# Designing a minibinder against the ribonuclease VapC

## The site and the starting design

The target is the ribonuclease VapC, the toxin half of a bacterial toxin–antitoxin pair. The site poses a mixed chemical problem: a proline-rich loop, nonpolar helix faces, and charged residues scattered between them. A binder must cover the greasy parts without leaving the charges unpaired. The structures and the outcomes below are all computed predictions; nothing was measured.

Target sequence: MIFFDTSVLIAASSPHHASHEACLDRLAAADVRGGACAAHSLAEMYSVFTRIPPPFRIPPAAALQIAQHTSKRFTVVTLTAAEQLAVIRDLAGRELGGGMTCDALIAACARKARATRLYTLNRKHFCKVAPDLTPRIFEP

Starting design, an 81-residue minibinder: QKIKILYIEPNYKLLLFREDGYIYIMYFVRDPDNPGDPVVILFEAVKYDDKVTEKIEKVIEKQKKIGEKYLKRIEEYRKEE

Folding the sequences together gives this model.
Amino acid sequence: MIFFDTSVLIAASSPHHASHEACLDRLAAADVRGGACAAHSLAEMYSVFTRIPPPFRIPPAAALQIAQHTSKRFTVVTLTAAEQLAVIRDLAGRELGGGMTCDALIAACARKARATRLYTLNRKHFCKVAPDLTPRIFEP
Amino acid sequence: QKIKILYIEPNYKLLLFREDGYIYIMYFVRDPDNPGDPVVILFEAVKYDDKVTEKIEKVIEKQKKIGEKYLKRIEEYRKEE
């Protein structure tokens, strides 16, 4: 099962993105072999697409279509409240936080799904918040 | 803002709509073996100005090539399975 960070999902839909071709190719492999993402990534995609400055901003109705398509295309992985709190507790114990919190939650979803590969444009961040997953974390 | 369907073929659908001084171009690529659901959605916007028609045509051509390449890559991955 191939797991995708939000960064890869966004780039795959964005032809103007420098990593677009590489990300889209990984999504093609996942369409055949099985793909997954975190439920949080659907909301994050919507937020990014609707707030990014023109000419890249997507109207809410269109951003919803992208999120809906992603949810039908891939296995969407959720965390329980207890699981999310466990992630936060681990980050606090390691004095990590801020923008890495969402990355840690996505990494926890990948671990829960038993993903063989996690693709992200931010490998350094993911290796920091989830060092146990390092052998399975790749950039496209 | 008015959605206009300009182009429908078995493997893709194109949507154009205007908002906030831009024309938004959405390209839906479908798996030929599963035509009910789109496999990838491509998005790009162009500023609404006196060159907008040329820009729209260029974006559509770019998106079509990306979609064709994507469908070819899916087929290649299927053969590897």

In the starting model, strands 2 and 3 of the binder lay over the target's proline loop (Pro54 to Pro59), strand 4 ran beside the target's Ser13, and the binder's long helix 1 crossed the target's Leu24, Ala28 and Val32.

## Proline loop and the Asp25 contact

The first variant was Glu19Val + Leu42Lys + Glu81Asn. Glu19, on strand 2, had rested on the target's Pro59; Leu42, on strand 4, on Pro15; and Glu81, at the C-terminal end, had formed a salt bridge with the target's Arg33. The combination was predicted to be deleterious, and the starting design was kept. The binder could not be placed reliably in the new model, so its contacts cannot be read. A charged lysine is a poor match for Pro15, and asparagine cannot replace the charge facing Arg33, but the trio does not show which change mattered.

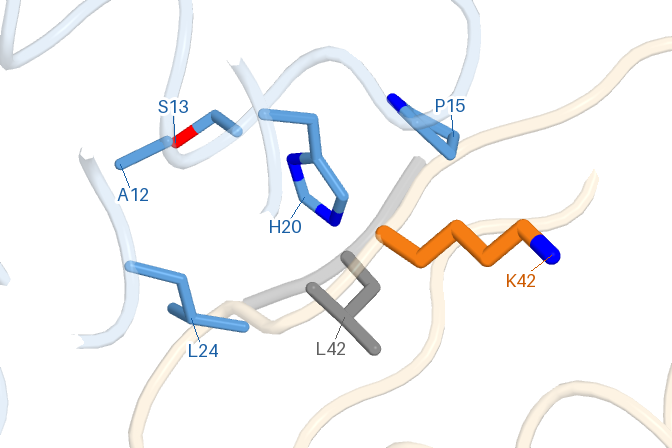
Close-up of Leu42Lys, with the old side chain in gray, the new one in orange and the target's Ala12, Ser13, Pro15, His20 and Leu24 in blue. Here and below, any dashes link polar atoms that lie close in one sampled model; the description keeps to bonds found in a majority of the models.

Next came Arg73His, in the middle of helix 1, where the binder's arginine had formed a salt bridge with the target's Asp25. This change was predicted to be deleterious and was dropped. The histidine still hydrogen-bonded to Asp25, but contacts elsewhere to the target's Pro15, Phe56 and His69 were lost. Histidine is shorter and usually uncharged, so it was probably a weaker partner for the aspartate.

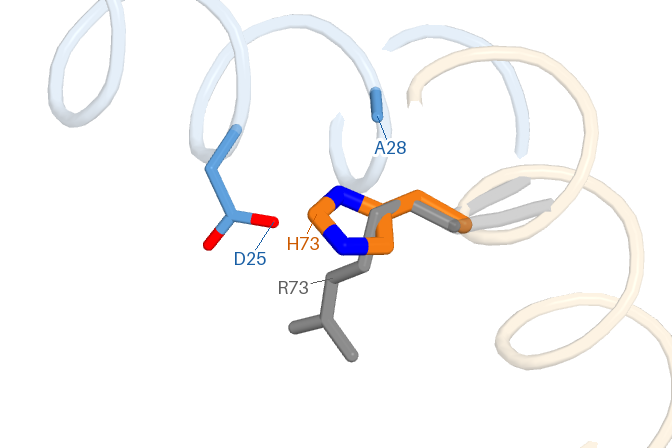
Close-up of Arg73His with the target's Asp25 and Ala28.

The following variant was Glu19Tyr + Tyr24His + Pro38Val. Glu19 touched Pro59; Tyr24, on strand 3, covered the target's Arg57 and Pro59; and Pro38, in a loop, touched His69 and hydrogen-bonded to it through its backbone. Together the changes were predicted to be beneficial, and they became the best design so far. Tyr19 now covered Arg57, Ile58 and Pro59, His24 made only slight contact with the loop, and Val38 kept its packing on His69 without the hydrogen bond. An aromatic ring suits prolines better than a carboxylate does, which may explain part of the gain, though the three changes were not separated.

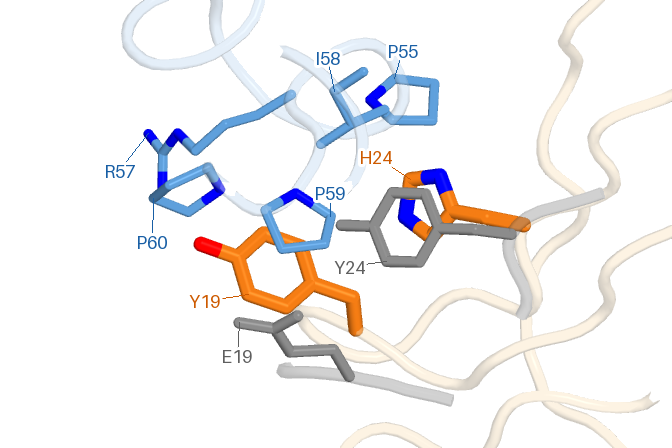
Close-up of Glu19Tyr and Tyr24His with the target's Pro55, Arg57, Ile58, Pro59 and Pro60.

## Strand 4 and the outer helix

The next variant was Phe28Gly + Ile41Gly + Lys69Glu. Phe28, on strand 3, packed against the target's Gln65. Ile41, on strand 4, packed against Ile66 and His69 while its backbone hydrogen-bonded to Ser13. Lys69, on helix 1, paired with the target's Glu21. The set was predicted to be deleterious and was not carried forward. Gly41 kept the backbone bond, but neither Gly28 nor Glu69 held a steady contact. Two nonpolar side chains were gone and a negative charge now sat near Glu21; any of these could have contributed.

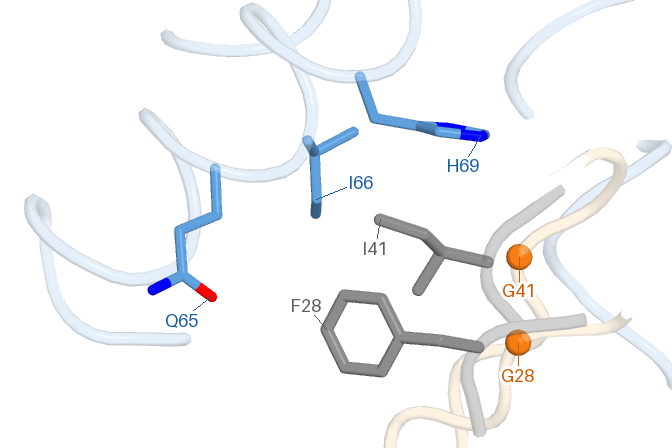
Close-up of Ile41Gly and Phe28Gly with the target's Gln65, Ile66 and His69.

Ala45Gly tested the end of strand 4, where the alanine touched the target's Pro55. The change was predicted to be deleterious, so Ala45 stayed. Gly45 hardly reached Pro55. His24 and Tyr70 gained hydrogen bonds to the target's backbone, while Asp20, Val39 and Ile74 each lost a packing contact. Losing even a methyl group may have cost useful nonpolar contact here.

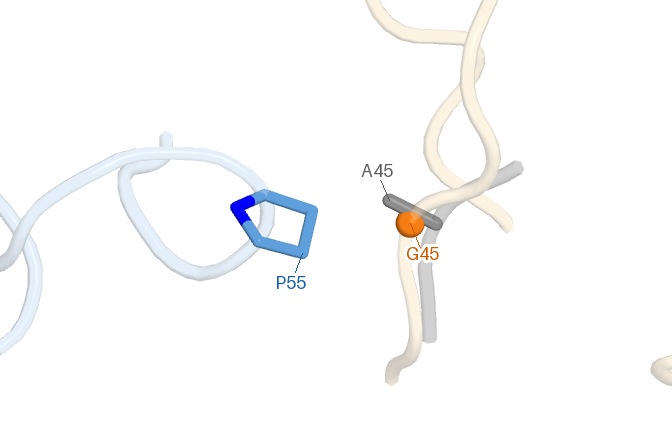
Close-up of Ala45Gly with the target's Pro55.

Tyr77Trp changed a helix 1 residue that hydrogen-bonded to Asp25 and also lay against the target's Ala28, Ala29, Val32 and Arg33. It was predicted to be deleterious, and the tyrosine was retained. Trp77 still covered the last four residues but no longer touched Asp25. The missing hydroxyl or the larger ring may be responsible; the contacts do not decide between them.

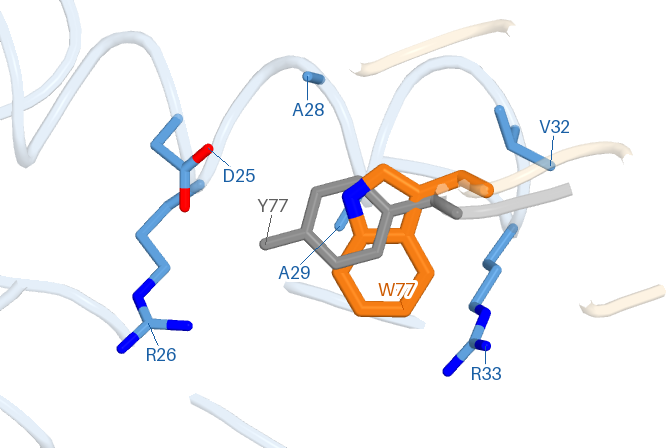
Close-up of Tyr77Trp with the target's Asp25, Arg26, Ala28, Ala29, Val32 and Arg33.

## Around the target's Asp31, Arg57 and Ser13

Asp31Leu altered a binder loop residue that had no steady contact with the target. It was predicted to be neutral, and the best design so far was unchanged. Leu31 made no steady contact either, although Val39 and Tyr70 shifted how they met the target's Arg73. The result fits a position outside the interface.

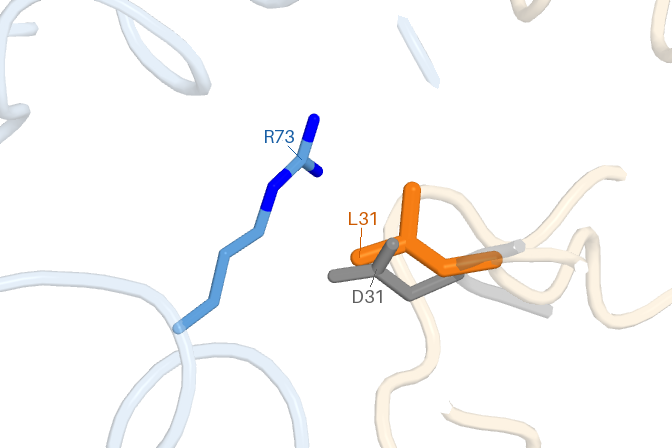
Close-up of Asp31Leu with the target's Arg73.

Tyr70Phe removed one hydroxyl from helix 1. Tyr70 had packed against the target's Leu24, Leu27 and Ala28, with side-chain hydrogen bonds to Asp31 and to the backbone of Leu27. The change was predicted to be beneficial and was carried forward. Phe70 kept all the packing and gave up both hydrogen bonds. The binder's Arg78 now formed a salt bridge with Asp31, while Tyr77 and Glu80 lost contacts with Arg33. A fully nonpolar ring probably suited this greasy patch better.

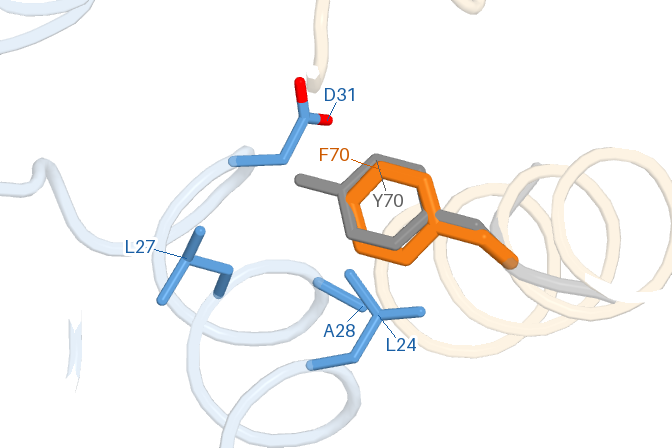
Close-up of Tyr70Phe with the target's Leu24, Leu27, Ala28 and Asp31.

Asp20Glu lengthened a loop side chain that formed a salt bridge with the target's Arg57. It was predicted to be neutral, and Asp20 was kept. Glu20 made the same salt bridge, so the negative charge seems to matter more than the exact length.

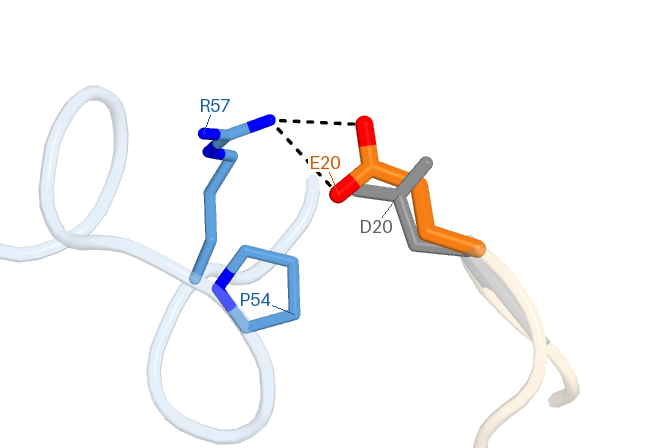
Close-up of Asp20Glu with the target's Pro54 and Arg57.

Phe43Ile came next, on strand 4. Phe43 packed against the target's Ser13, Phe49 and Ile66, and its backbone bonded to that of Ser13. This change was predicted to be beneficial and joined the best design so far. Ile43 preserved the backbone bond and packed against Ile58 instead. A smaller, still nonpolar side chain may have fitted this stretch more easily.

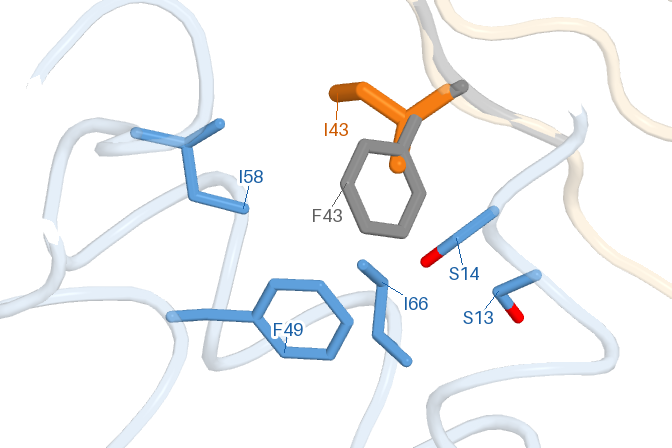
Close-up of Phe43Ile with the target's Ser13, Ser14, Phe49, Ile58 and Ile66.

## Pro15, His20 and Val32

Leu42Phe enlarged the strand 4 side chain resting on Pro15. The prediction was neutral, so leucine remained. Phe42 touched His20 and Leu24 as well as Pro15, but Ile66 lost its contact with Pro15 and Tyr77 its hydrogen bond to Asp25. The gains and losses may have cancelled.

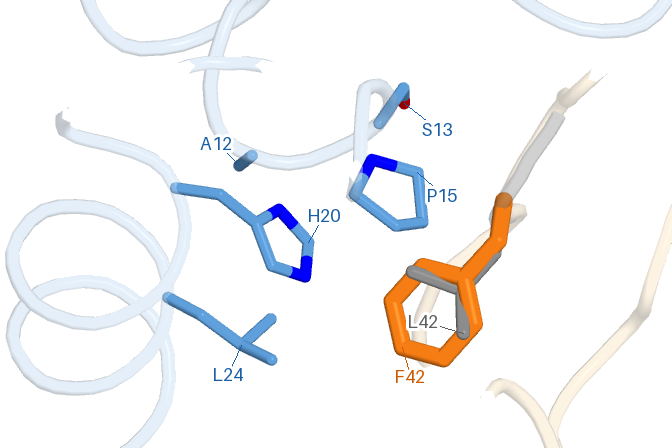
Close-up of Leu42Phe with the target's Ala12, Ser13, Pro15, His20 and Leu24.

Tyr22Phe + Leu42Phe + Lys69Leu combined that change with two others. Tyr22, on strand 3, covered Pro54 and Pro55, Leu42 sat on Pro15, and Lys69 paired with Glu21. The trio was also predicted to be neutral and was set aside. Phe22 kept both prolines and Phe42 again reached His20 and Leu24, whereas Leu69 found no steady partner. Any cost of losing the Glu21 salt bridge may have been offset by the other changes.

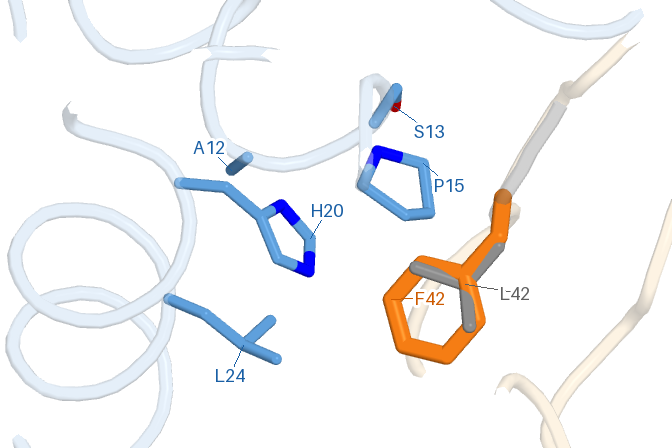
Close-up of Leu42Phe, here made alongside Tyr22Phe and Lys69Leu, with the target's Ala12, Ser13, Pro15, His20 and Leu24.

Arg78Tyr, near the end of helix 1, replaced an arginine that paired with the target's Asp31 and lay against Val32. The change was predicted to be strongly deleterious, and Arg78 was kept. Tyr78 still packed against Val32, but the salt bridge was gone. Leaving Asp31 without its positive partner is the likeliest reason.

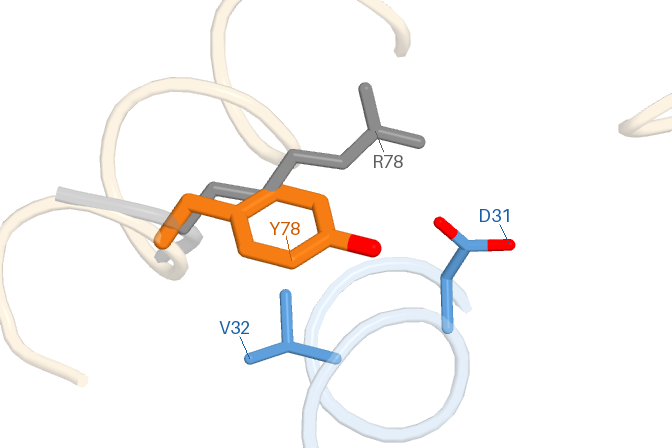
Close-up of Arg78Tyr with the target's Asp31 and Val32.

## Strands and helix together

Phe17Tyr added a hydroxyl on strand 2, where Phe17 packed against Pro59 and Ala62. It was predicted to be neutral, and phenylalanine stayed. Tyr17 touched the same two residues, so the ring appears to do most of the work, with the hydroxyl tolerated.

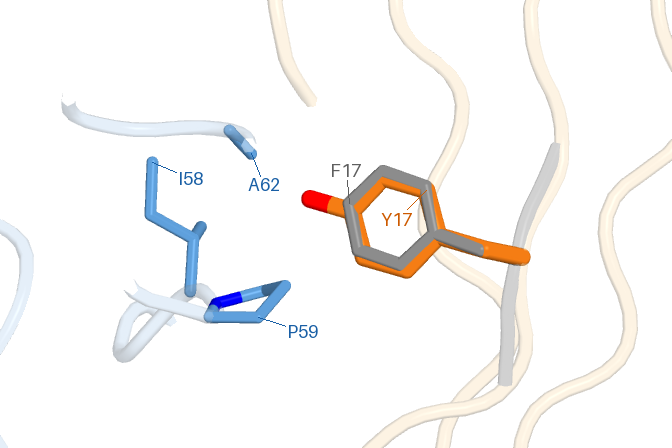
Close-up of Phe17Tyr with the target's Ile58, Pro59 and Ala62.

Ile66Val trimmed a helix 1 side chain that packed against Pro15. The change was predicted to be deleterious and was rejected. Val66 only grazed His20 and Leu24, and Leu42 lost its own contact with Pro15. The shorter side chain probably left this nonpolar patch less well filled.

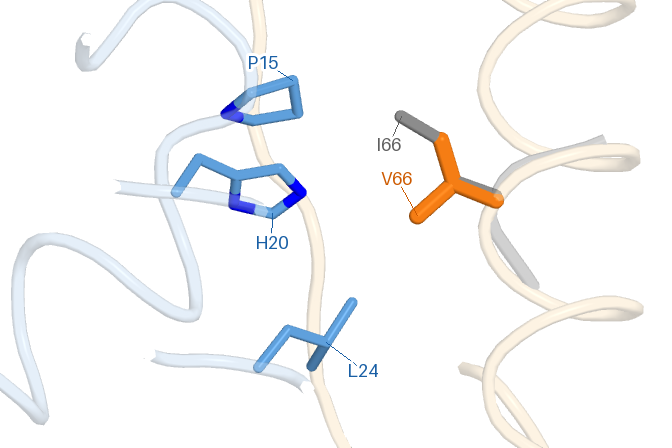
Close-up of Ile66Val with the target's Pro15, His20 and Leu24.

Ile41Lys + Glu44Arg + Ile66Val reached across strand 4 and helix 1. Ile41 packed against the target's Ile66 and His69, with its backbone bonded to Ser13; Glu44 touched Pro15 and His16 and hydrogen-bonded to His16; the binder's Ile66 rested on Pro15. Together they were predicted to be strongly deleterious, and none was adopted. No trustworthy placement of the binder emerged, so the new contacts are unknown. Ile66Val had already looked harmful alone, and a lysine among nonpolar neighbors may have added to the damage, but the shares cannot be divided.

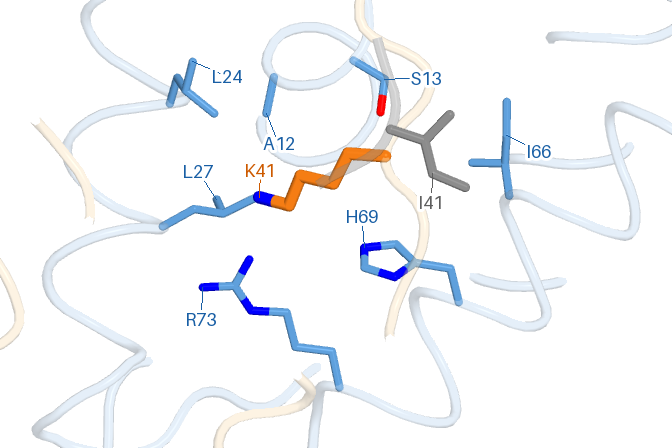
Close-up of Ile41Lys, with the variant laid onto the earlier design's pose, and the target's Ala12, Ser13, Leu24, Leu27, Ile66, His69 and Arg73.

Tyr19Ala + Val39Ile + Ile43Val changed three strand residues. Tyr19 covered Arg57, Ile58 and Pro59; Val39 lay against the target's Arg73; and Ile43 packed on Ile58 with its backbone bonded to Ser13. The variant was predicted to be deleterious, leaving the best design so far in place. Ala19 held only Pro59, Ile39 kept Arg73, and Val43 kept the backbone bond while shifting to the target's Ile66. The lost aromatic surface at position 19 is a plausible cause, though not an isolated one.

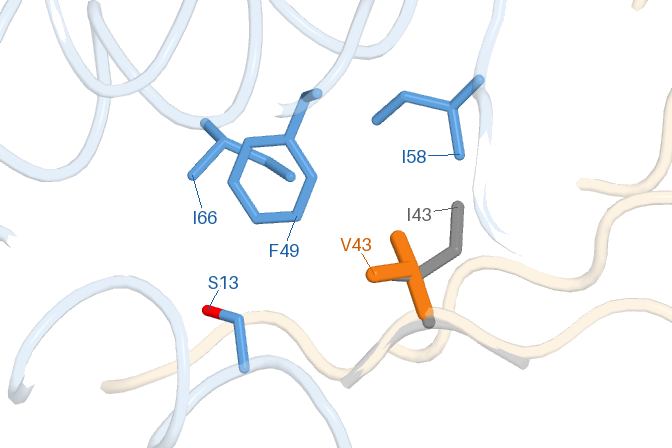
Close-up of Ile43Val with the target's Ser13, Phe49, Ile58 and Ile66.

Leu15Glu + Glu44Met + Glu81Gln touched strand 2, strand 4 and the C-terminal end. Leu15 made slight contact with Gln65, Glu44 packed against Pro15 and His16 with a hydrogen bond to His16, and Glu81 lay against Val32. The set was predicted to be beneficial and was carried forward. Glu15 hydrogen-bonded to Gln65, Met44 kept both packing contacts without the hydrogen bond, and Gln81 stayed on Val32. Tyr19 and His24 also gained contacts on the proline loop. Polar pairing at 15 and a nonpolar side chain at 44 both make chemical sense, but their effects were not separated.

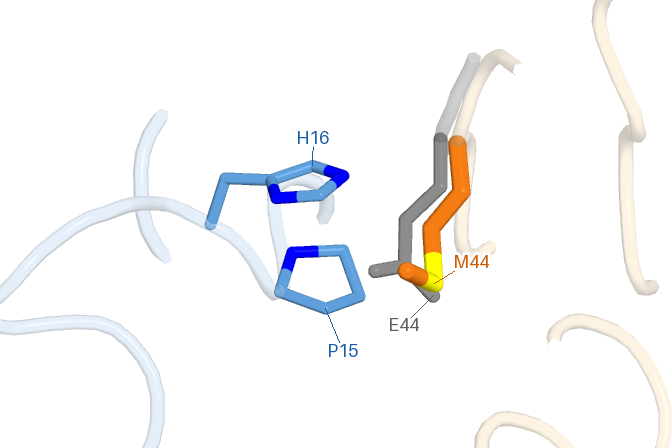
Close-up of Glu44Met with the target's Pro15 and His16.

## The finished design

This last variant was the best overall, and relative to the starting design it was predicted to be strongly beneficial. It combined Leu15Glu, Glu19Tyr, Tyr24His, Pro38Val, Phe43Ile, Glu44Met, Tyr70Phe and Glu81Gln.

Final design: QKIKILYIEPNYKLELFRYDGYIHIMYFVRDPDNPGDVVVILIMAVKYDDKVTEKIEKVIEKQKKIGEKFLKRIEEYRKEQ

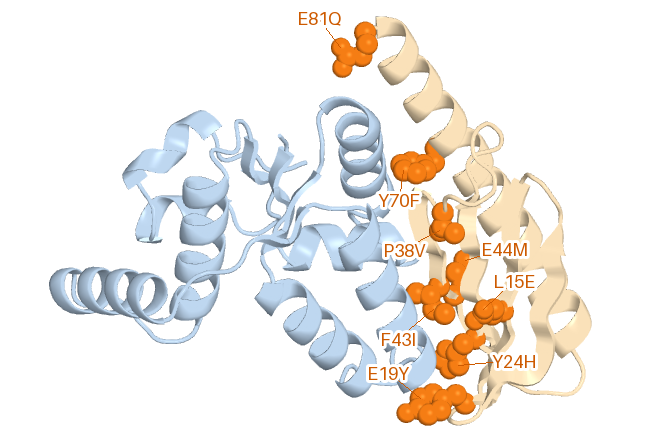
The whole final complex, with the target in pale blue, the binder in pale orange and the side chains that differ from the start as orange spheres.

## What this target wants from a binder

The predictions favored aromatic side chains over the proline loop. Tyrosine at 19 appeared in a beneficial set and its loss in a deleterious one, both times with other changes. Position 17 accepted phenylalanine or tyrosine, and Asp20 or Glu20 could pair with Arg57.

Along strand 4, they favored nonpolar side chains: isoleucine at 43 over phenylalanine, alanine at 45 over glycine, and leucine or phenylalanine at 42. Ile41 is probably best kept, though it was replaced only in combinations.

On helix 1, phenylalanine at 70 suited the Leu24, Leu27 and Ala28 patch, isoleucine at 66 outdid valine, and tyrosine at 77 outdid tryptophan. Arginines at 73 and 78 were favored opposite Asp25 and Asp31. Lys69 looked less essential, but only in a mixed variant.

The changes to avoid are those that remove these two arginines, shave the small nonpolar contacts at 45 and 66, or, more tentatively, place lysine at 41 or 42.